# Nanobody variants against a BYS1 domain protein from Pleosporales

Target sequence: MTMIAQGRRHQNTNTKAFSFDNIRFKQYSNMLLNAITIVSLIAGAQAVGRAIVTNQCDAPIYLWSVGGSISDQKVITKDQSYSETFTKDPKSGGIALKMTTVEGGIFKPNVSQTIFAYNLDANQIWYDMTDIFGDGFAGRTMTLKPKDPACQSINWYGGKPTGGSQIKNCDASTDLELTFCTNHCLPSWCTCY

Starting nanobody: QVQLVESGGGLVQPGGSLRLSCAASGFTSELSRLRGMGWFRQAPGQGLEAVAAISIFNGKTYYADSVKGRFTISRDNSKNTLYLQMNSLRAEDTAVYYCAAAFSFVVGNREDYDYWGQGTLVTVSS

Modelled complex:
């Protein structure tokens, strides 16, 4: 599918469609397309996996997918997920999923962010977690877990990054799921049961 | 907090060369989390344009088509200093050059960068 279909001439199919929330329509269409794509991929095609962000916290999480451009804000409420298929950004080769606890947070100075970054390179997916401007998810365990059990997880118990680089890689067919508040543990002394 | 300070700008003739430097400073714990750095430029009356970037985890470099073969980005890890070697300069390279740094290894677009310098002016004219 060429990006010309996202061009303005093919987008003039219905003026009434523009009077509705394009975000809801876009999300609904993406769900249907993703379901069809998932069935096709399960039927044996070698395909890339998905980046998934699941919120098990009580409060919402605000997310942006940042690559060649910045996505609209996504709001992930309790027990909901955001997902996207791995893509290459031709200029950078990667996507940064930026998350905050503050609405519009990536556009506000000094608001802490958690960043789930991935780089699709040939048949490999490289992934990392980092934070900036402090520990905005303090006390909340975050787990980035590949669906492929042979691949390494990244675990931030109590919201605290482990020292140094956490960059990992895996076959790009795996899903990568970042879950916030996996165990509702209090900081530092909590052993997640 | 990370601070970025550019230096090495100035006046140069067409066909000449300049080397820009960008010193990153701040707490060691923050500097050790940097994953990418890049150079952007803004000519008078123009928008911000990506020039070159380096992803620290694998050393991959990215260049705008307009500078490929003429500019080289590099980094001295021991000094947290980013460089831009600019050769075969042209009048259209005249701009304020900005250093930028990112905490993720995704580089190449302005939205990937979390810290910015104040810029250094490069003027290419006879």
């Amino acid at each position: 599918m060429t990006m010309i279909a996202q061009g303005r001439r093919h987008q003039n199919t219905n003026t009434k469609a523009f009077s509705f929330d394009n975000i809801r329509f876009k999300q609904y269409s993406n769900m249907l397309l993703n379901a069809i794509t998932i069935v096709s991929l399960i039927a044996g095609a070698q395909a890339v996996g998905r980046a998934i962000v699941t919120n098990q916290c009580d409060a919402p999480i605000y997310l942006w997918s940042v690559g060649g451009s910045i996505s609209d804000q996504k709001v992930i409420t309790k027990d909901q997920s955001y997902s996207e298929t791995f893509t290459k950004d031709p200029k950078s080769g990667g996507i940064a999923l930026k998350m905050t606890t503050v609405e519009g947070g990536i556009f506000k100075p000094n608001v802490s962010q958690t960043i789930f970054a991935y780089n699709l390179d040939a048949n490999q997916i490289w992934y990392d977690m980092t934070d900036i401007f402090g520990d905005g998810f303090a006390g909340r365990t975050m787990t980035l877990k590949p669906k492929d059990p042979a691949c390494q997880s990244i675990n931030w118990y109590g919201g605290k990054p482990t020292g140094g680089s956490q960059i990992k890689n895996c076959d790009a067919s795996t899903d990568l799921e970042l879950t916030f508040c996996t165990n509702h543990c209090l900081p530092s002394w909590c052993t997640c049961y | 907090q990370v601070q970025l300070v550019e230096s090495g700008g100035g006046l140069v003739q067409p066909g000449g060369s300049l080397r820009l430097s960008c010193a990153a400073s701040g707490f060691t714990s923050e500097l050790s989390r940097l994953r990418g750095m890049g150079w952007f430029r803004q000519a008078p009356g123009q928008g911000l344009e990506a020039v070159a970037a380096i992803s620290i985890f694998n050393g991959k470099t990215y260049y705008a088509d307009s500078v490929k073969g003429r500019f080289t980005i590099s980094r001295d890890n021991s000094k947290n200093t980013l460089y831009l070697q600019m050769n075969s300069l042209r009048a259209e390279d005249t701009a304020v050059y900005y250093c930028a740094a990112a905490f993720s290894f995704v580089v190449g677009n302005r939205e990937d960068y979390d810290y910015w310098g104040q810029g250094t002016l490069v003027t290419v004219s006879s």

Nothing here comes from a binding experiment: all structures and outcomes are computed predictions.

## Arginine in place of Phe105

With arginine in place of the binder's Phe105, predicted binding goes down. In the starting design, this CDR3 ring lies against the target's strand residues Ala117, Tyr118, Asn119, Trp126, Tyr127 and Asp128, and against Ile167. The variant has no reliable pose, but a flexible, charged side chain probably suits this largely uncharged patch poorly.

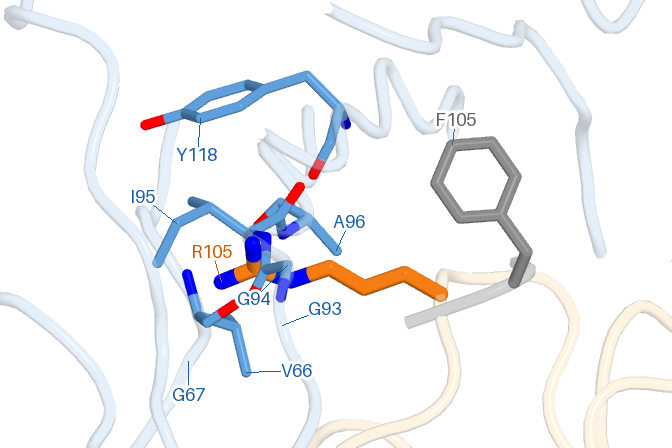
Arginine (orange) in place of Phe105 (gray), overlaid on the earlier pose, with target residues including Ile95, Ala96 and Tyr118 in blue. Only one of the repeated predictions is pictured each time, with dashes for its possible hydrogen bonds; some don't hold up in repeat predictions, and the text doesn't count them.

## Valine in place of Phe105

With valine in place of the binder's Phe105, the complex is predicted to form less readily. Again, the binder cannot be placed with confidence. Valine is hydrophobic but small, which suggests that the patch also needs the reach and flat face of a ring.

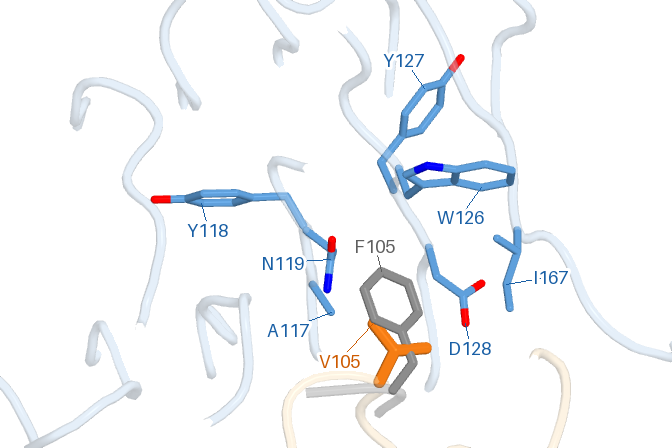
Valine in place of Phe105, overlaid on the earlier pose near the target's Ala117, Trp126 and Ile167.

## Glutamine in place of Val106

The computed effect of glutamine in place of the binder's Val106 is unfavorable. This CDR3 valine nestles against the target's Gly94, Ile95 and Ala96. The variant's pose is uncertain, but a longer, polar side chain plausibly fits that nonpolar spot less well.

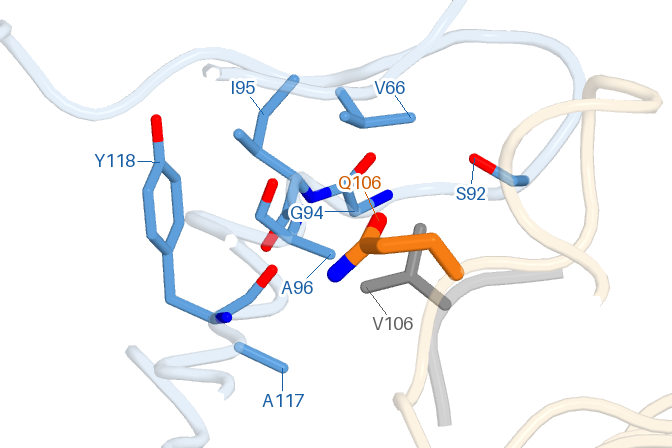
Glutamine in place of Val106, overlaid on the earlier pose near the target's Gly94, Ile95 and Ala96.

## Serine in place of Asn109

The variant with serine in place of the binder's Asn109 is predicted to bind more strongly than the starting design. In CDR3, asparagine hydrogen-bonds to the backbone of the target's Gly67 and leans on Gly68. Serine keeps only the hydrogen bond, while the binder's Phe105 loses contact with the target's Tyr127 and Ile167. These losses do not explain the gain. The mutation is carried forward.

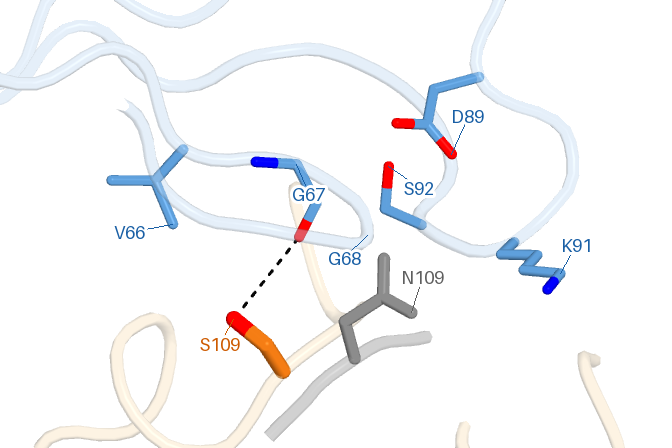
Serine in place of Asn109, beside the target's Gly67, Gly68 and Ser92.

## Alanine in place of Arg35

Where alanine stands in place of the binder's Arg35, predicted affinity falls far below that of the best design so far. This CDR1 arginine only grazes the target's Asp128, Ser165 and Ile167 in that design, though it forms a salt bridge with Asp128 in the starting one. The variant has no dependable pose. The positive charge may matter more than such light contact suggests.

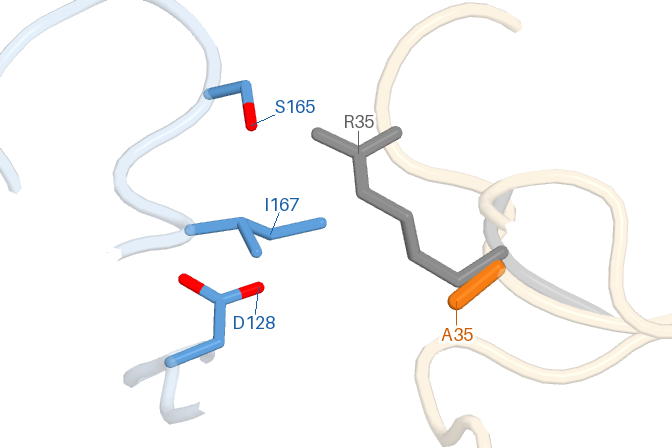
Alanine in place of Arg35, overlaid on the earlier pose near the target's Asp128, Ser165 and Ile167.

## Tyrosine in place of Phe103

Modelled binding goes down with tyrosine in place of the binder's Phe103. Both rings rest on the target's Ile132 from CDR3, so the contacts leave the result unexplained. One possibility is that the added hydroxyl sheds water without gaining a partner.

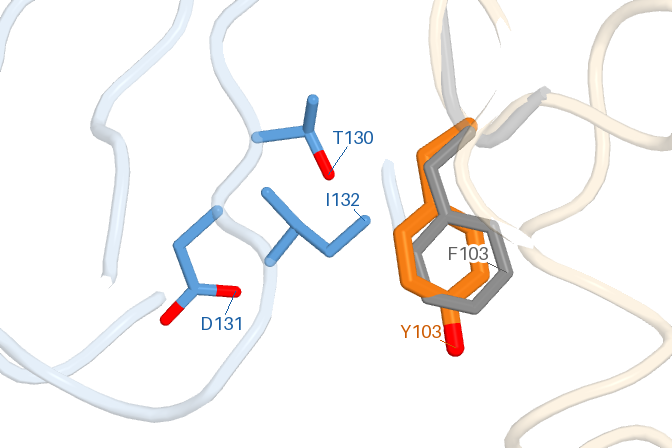
Tyrosine in place of Phe103, beside the target's Thr130, Asp131 and Ile132.

## Alanine in place of Ser104

The complex is expected to form less readily with alanine in place of the binder's Ser104. Either CDR3 residue only brushes the target's Ala96, Ile115 and Ala117, yet the pose shifts. The binder's Phe105 gains contact with the target's Trp126, Tyr127 and Ile167. Meanwhile, binder Arg33 loses its hydrogen bond to the backbone of target Asp131, and binder Tyr62 leaves target Ser92 and Gly93. The serine may help hold CDR3 in shape.

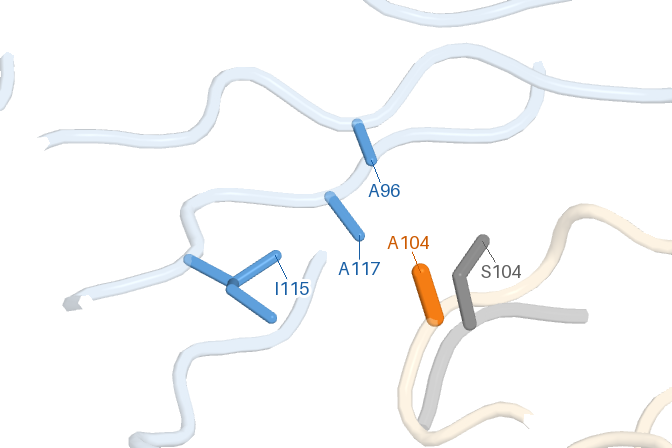
Alanine in place of Ser104, with the earlier binder overlaid on the new pose near the target's Ala96, Ile115 and Ala117.

## Leucine in place of Ile56

Leucine in place of the binder's Ile56 has a favorable predicted effect on binding. Neither residue makes lasting contact with the target from this CDR2 position, but the binder's Val107 now rests against the target's Ser92. The benefit is presumably indirect, perhaps through packing within the nanobody. Leu56 joins Ser109 in the best design so far.

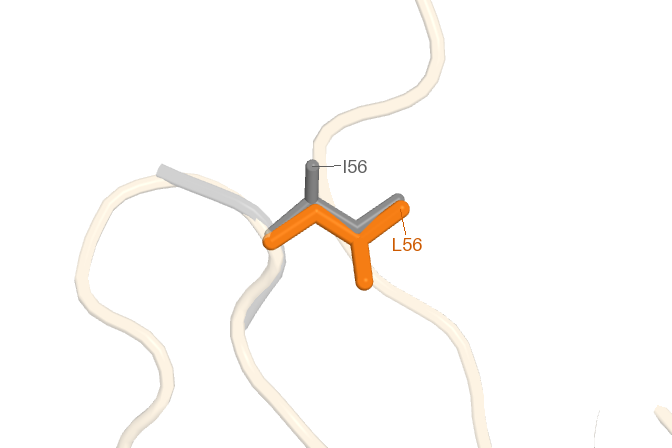
Leucine in place of Ile56, with no target residue close enough to be drawn.

## Asparagine in place of Glu111

The variant with asparagine in place of the binder's Glu111 is predicted to bind far less strongly than the best design so far. Both CDR3 residues touch the target's Ile70 and hydrogen-bond through their backbone to its Lys98. Elsewhere, binder Val107 loses its packing against target Ser92, and binder Ser109 its backbone hydrogen bond with target Gly67. A loosened loop and the loss of negative charge near that lysine may both contribute.

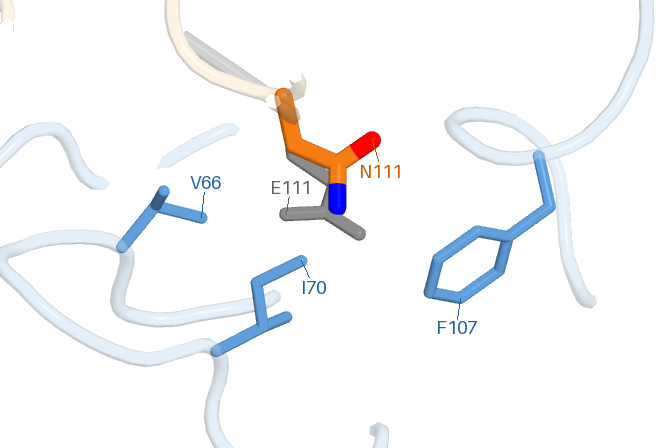
Asparagine in place of Glu111, beside the target's Val66, Ile70 and Phe107.

## Tyrosine in place of Phe105

Where tyrosine stands in place of the binder's Phe105, computed affinity drops steeply. In the best design so far, phenylalanine covers the target's Ala117, Tyr118, Asn119 and Ile167, whereas the variant finds no convincing pose. Taken with arginine and valine, this suggests a site that needs a ring but tolerates no polar group at its tip.

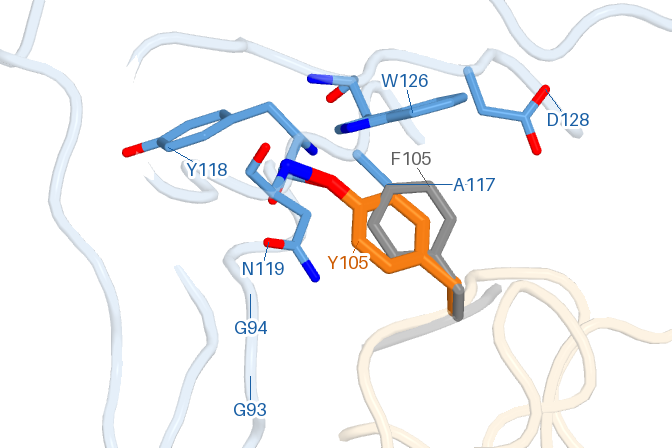
Tyrosine in place of Phe105, beside the target's Ala117, Asn119 and Trp126.

## Asparagine in place of Val106

Predicted binding goes down sharply with asparagine in place of the binder's Val106. Asparagine gives up the target's Ile95 and Ala96, hydrogen-bonding instead to its Ser92 and the backbone of Gly94, and the pose shifts. Binder Arg35 gains a salt bridge with target Asp128, but binder Arg33 loses one with target Asp131. As with glutamine, an amide seems a poor substitute for compact hydrophobic packing.

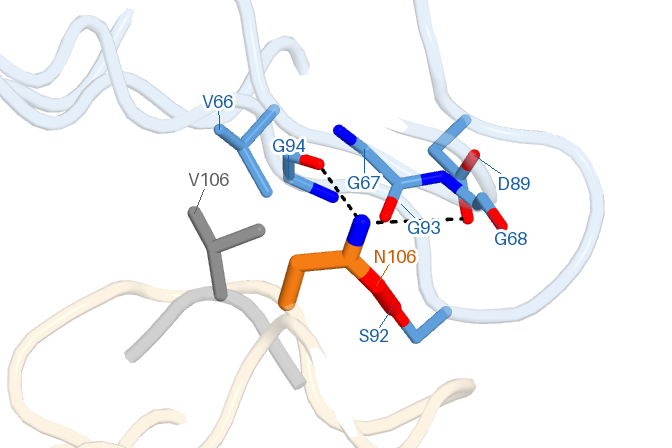
Asparagine in place of Val106, beside the target's Ser92, Gly93 and Gly94.

## Isoleucine in place of Val107

With isoleucine in place of the binder's Val107, the complex is predicted to form less readily. This CDR3 position keeps its backbone hydrogen bond with the target's Ser92 but no longer packs against it. Binder Ser109 also loses its backbone bond with target Gly67. The extra bulk may disturb the loop enough to outweigh a salt bridge gained between binder Arg35 and target Asp128.

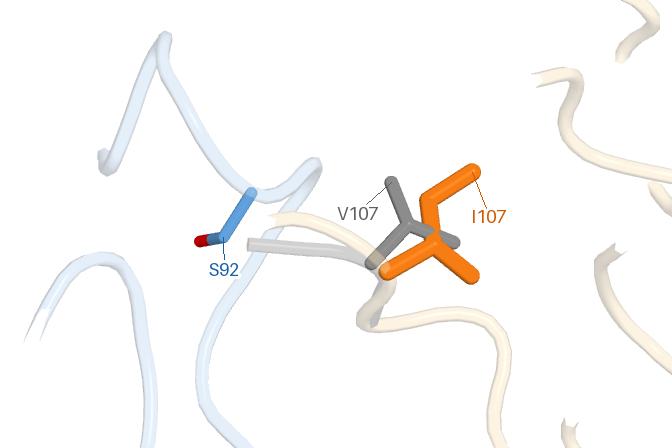
Isoleucine in place of Val107, beside the target's Ser92.

## Glycine in place of Asp112

The computed effect of glycine in place of the binder's Asp112 is strongly favorable. This CDR3 aspartate skims the target's Val66, Gly67, Ala96 and Lys98, while glycine only grazes Val66. Binder Arg35 gains a salt bridge with target Asp128 and contact with Ile167, and binder Phe105 reaches target Trp126. In exchange, binder Arg33 loses its salt bridge with target Asp131, and binder Tyr62 leaves target Pro90 and Lys91.

Removing a poorly paired charge, or freeing the backbone, may let the binder settle better. Gly112 is carried forward with Leu56 and Ser109.

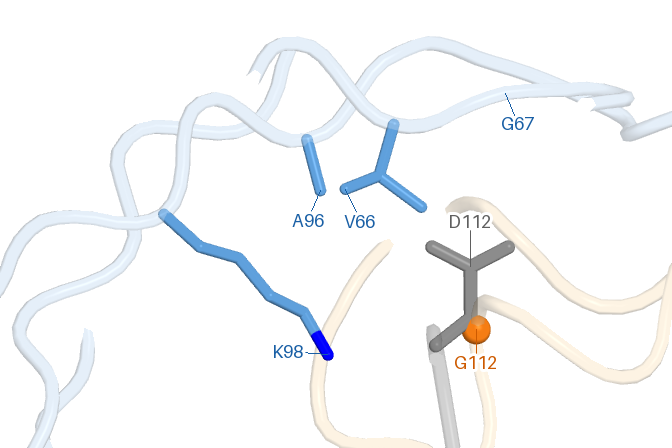
Glycine in place of Asp112, beside the target's Val66, Gly67, Ala96 and Lys98.

## Tryptophan in place of Arg33

The variant with tryptophan in place of the binder's Arg33 is predicted to bind about as strongly as the best design so far. The CDR1 arginine touches the target's Pro161 and hydrogen-bonds to the backbone of Thr162. Tryptophan spreads over the target's Thr130, Asp131, Trp156, Pro161 and Ser165, and the backbone of binder Phe103 gains a hydrogen bond to target Thr130. These gains may merely offset what arginine provides, and Arg33 stays.

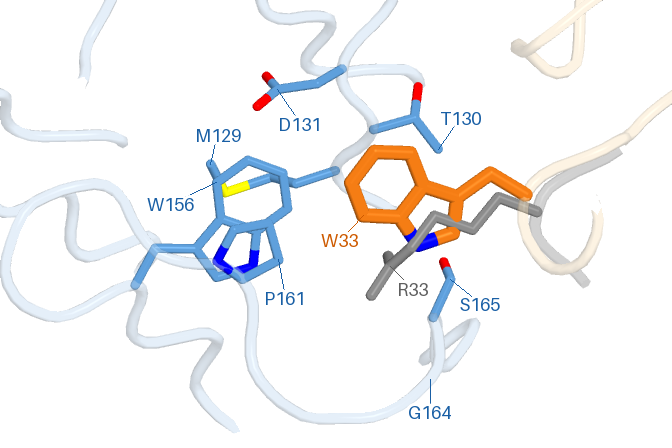
Tryptophan in place of Arg33, beside the target's Thr130, Trp156 and Pro161.

## Leucine in place of Ser109

Where leucine stands in place of the binder's Ser109, predicted affinity falls sharply. Serine's hydrogen bond to the target's Gly67 backbone and its contact with Ser92 give way to packing against Ser69. Binder Gly108 loses its backbone bond with target Ser92, and binder Phe105 slips off target Tyr127 and Asp128. Since serine also outranks asparagine, this position seems to prefer a small hydrogen-bonding side chain.

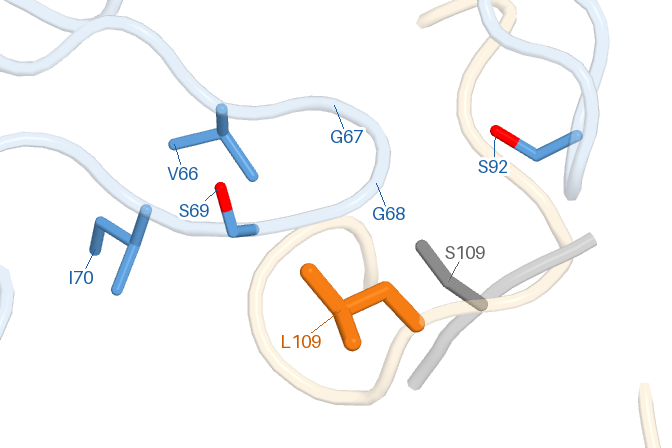
Leucine in place of Ser109, beside the target's Gly67, Ser69 and Ser92.

## Leu56, Ser109 and Gly112 together

The best design overall has leucine in place of Ile56, serine in place of Asn109 and glycine in place of Asp112. It is predicted to bind far better than the starting design, with a confidently modelled interface.

Final nanobody: QVQLVESGGGLVQPGGSLRLSCAASGFTSELSRLRGMGWFRQAPGQGLEAVAAISLFNGKTYYADSVKGRFTISRDNSKNTLYLQMNSLRAEDTAVYYCAAAFSFVVGSREGYDYWGQGTLVTVSS

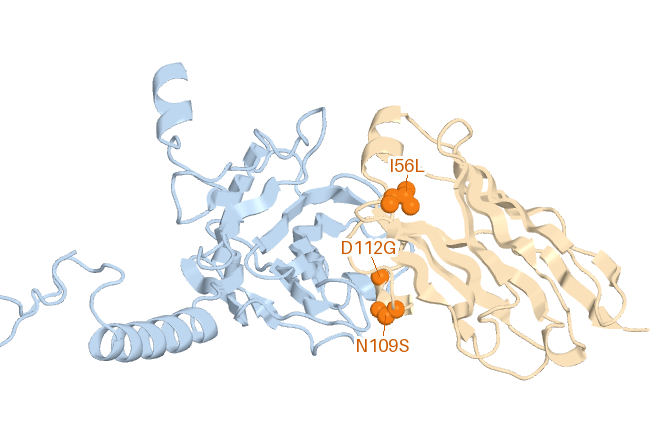
The final complex, with the target in pale blue, the binder in pale orange and the mutated side chains as orange spheres.

## What this target wants from a binder

The predictions favor an interface built around CDR3. Binder position 105 does best with phenylalanine on the target strands bearing Ala117 and Trp126, and position 106 with a compact, hydrophobic valine against target Gly94 to Ala96. The backbones of binder Val107 and Gly108 pair with target Ser92, while the small, polar binder Ser109 bonds to target Gly67.

Around this core, binder Arg35 and Asp114 form salt bridges with target Asp128 and Lys98 respectively, and binder Phe103 and Tyr115 rest on target Ile132. The predictions also favor the binder's Glu111, along with Leu56, Ser104 and Gly112, which matter despite little or no direct contact. Position 33 accepts arginine or tryptophan.

In the binder, the predictions argue against arginine, valine or tyrosine at 105, amides at 106, tyrosine at 103, added bulk at 107 or 109, and stripping the charge from 35 or 111.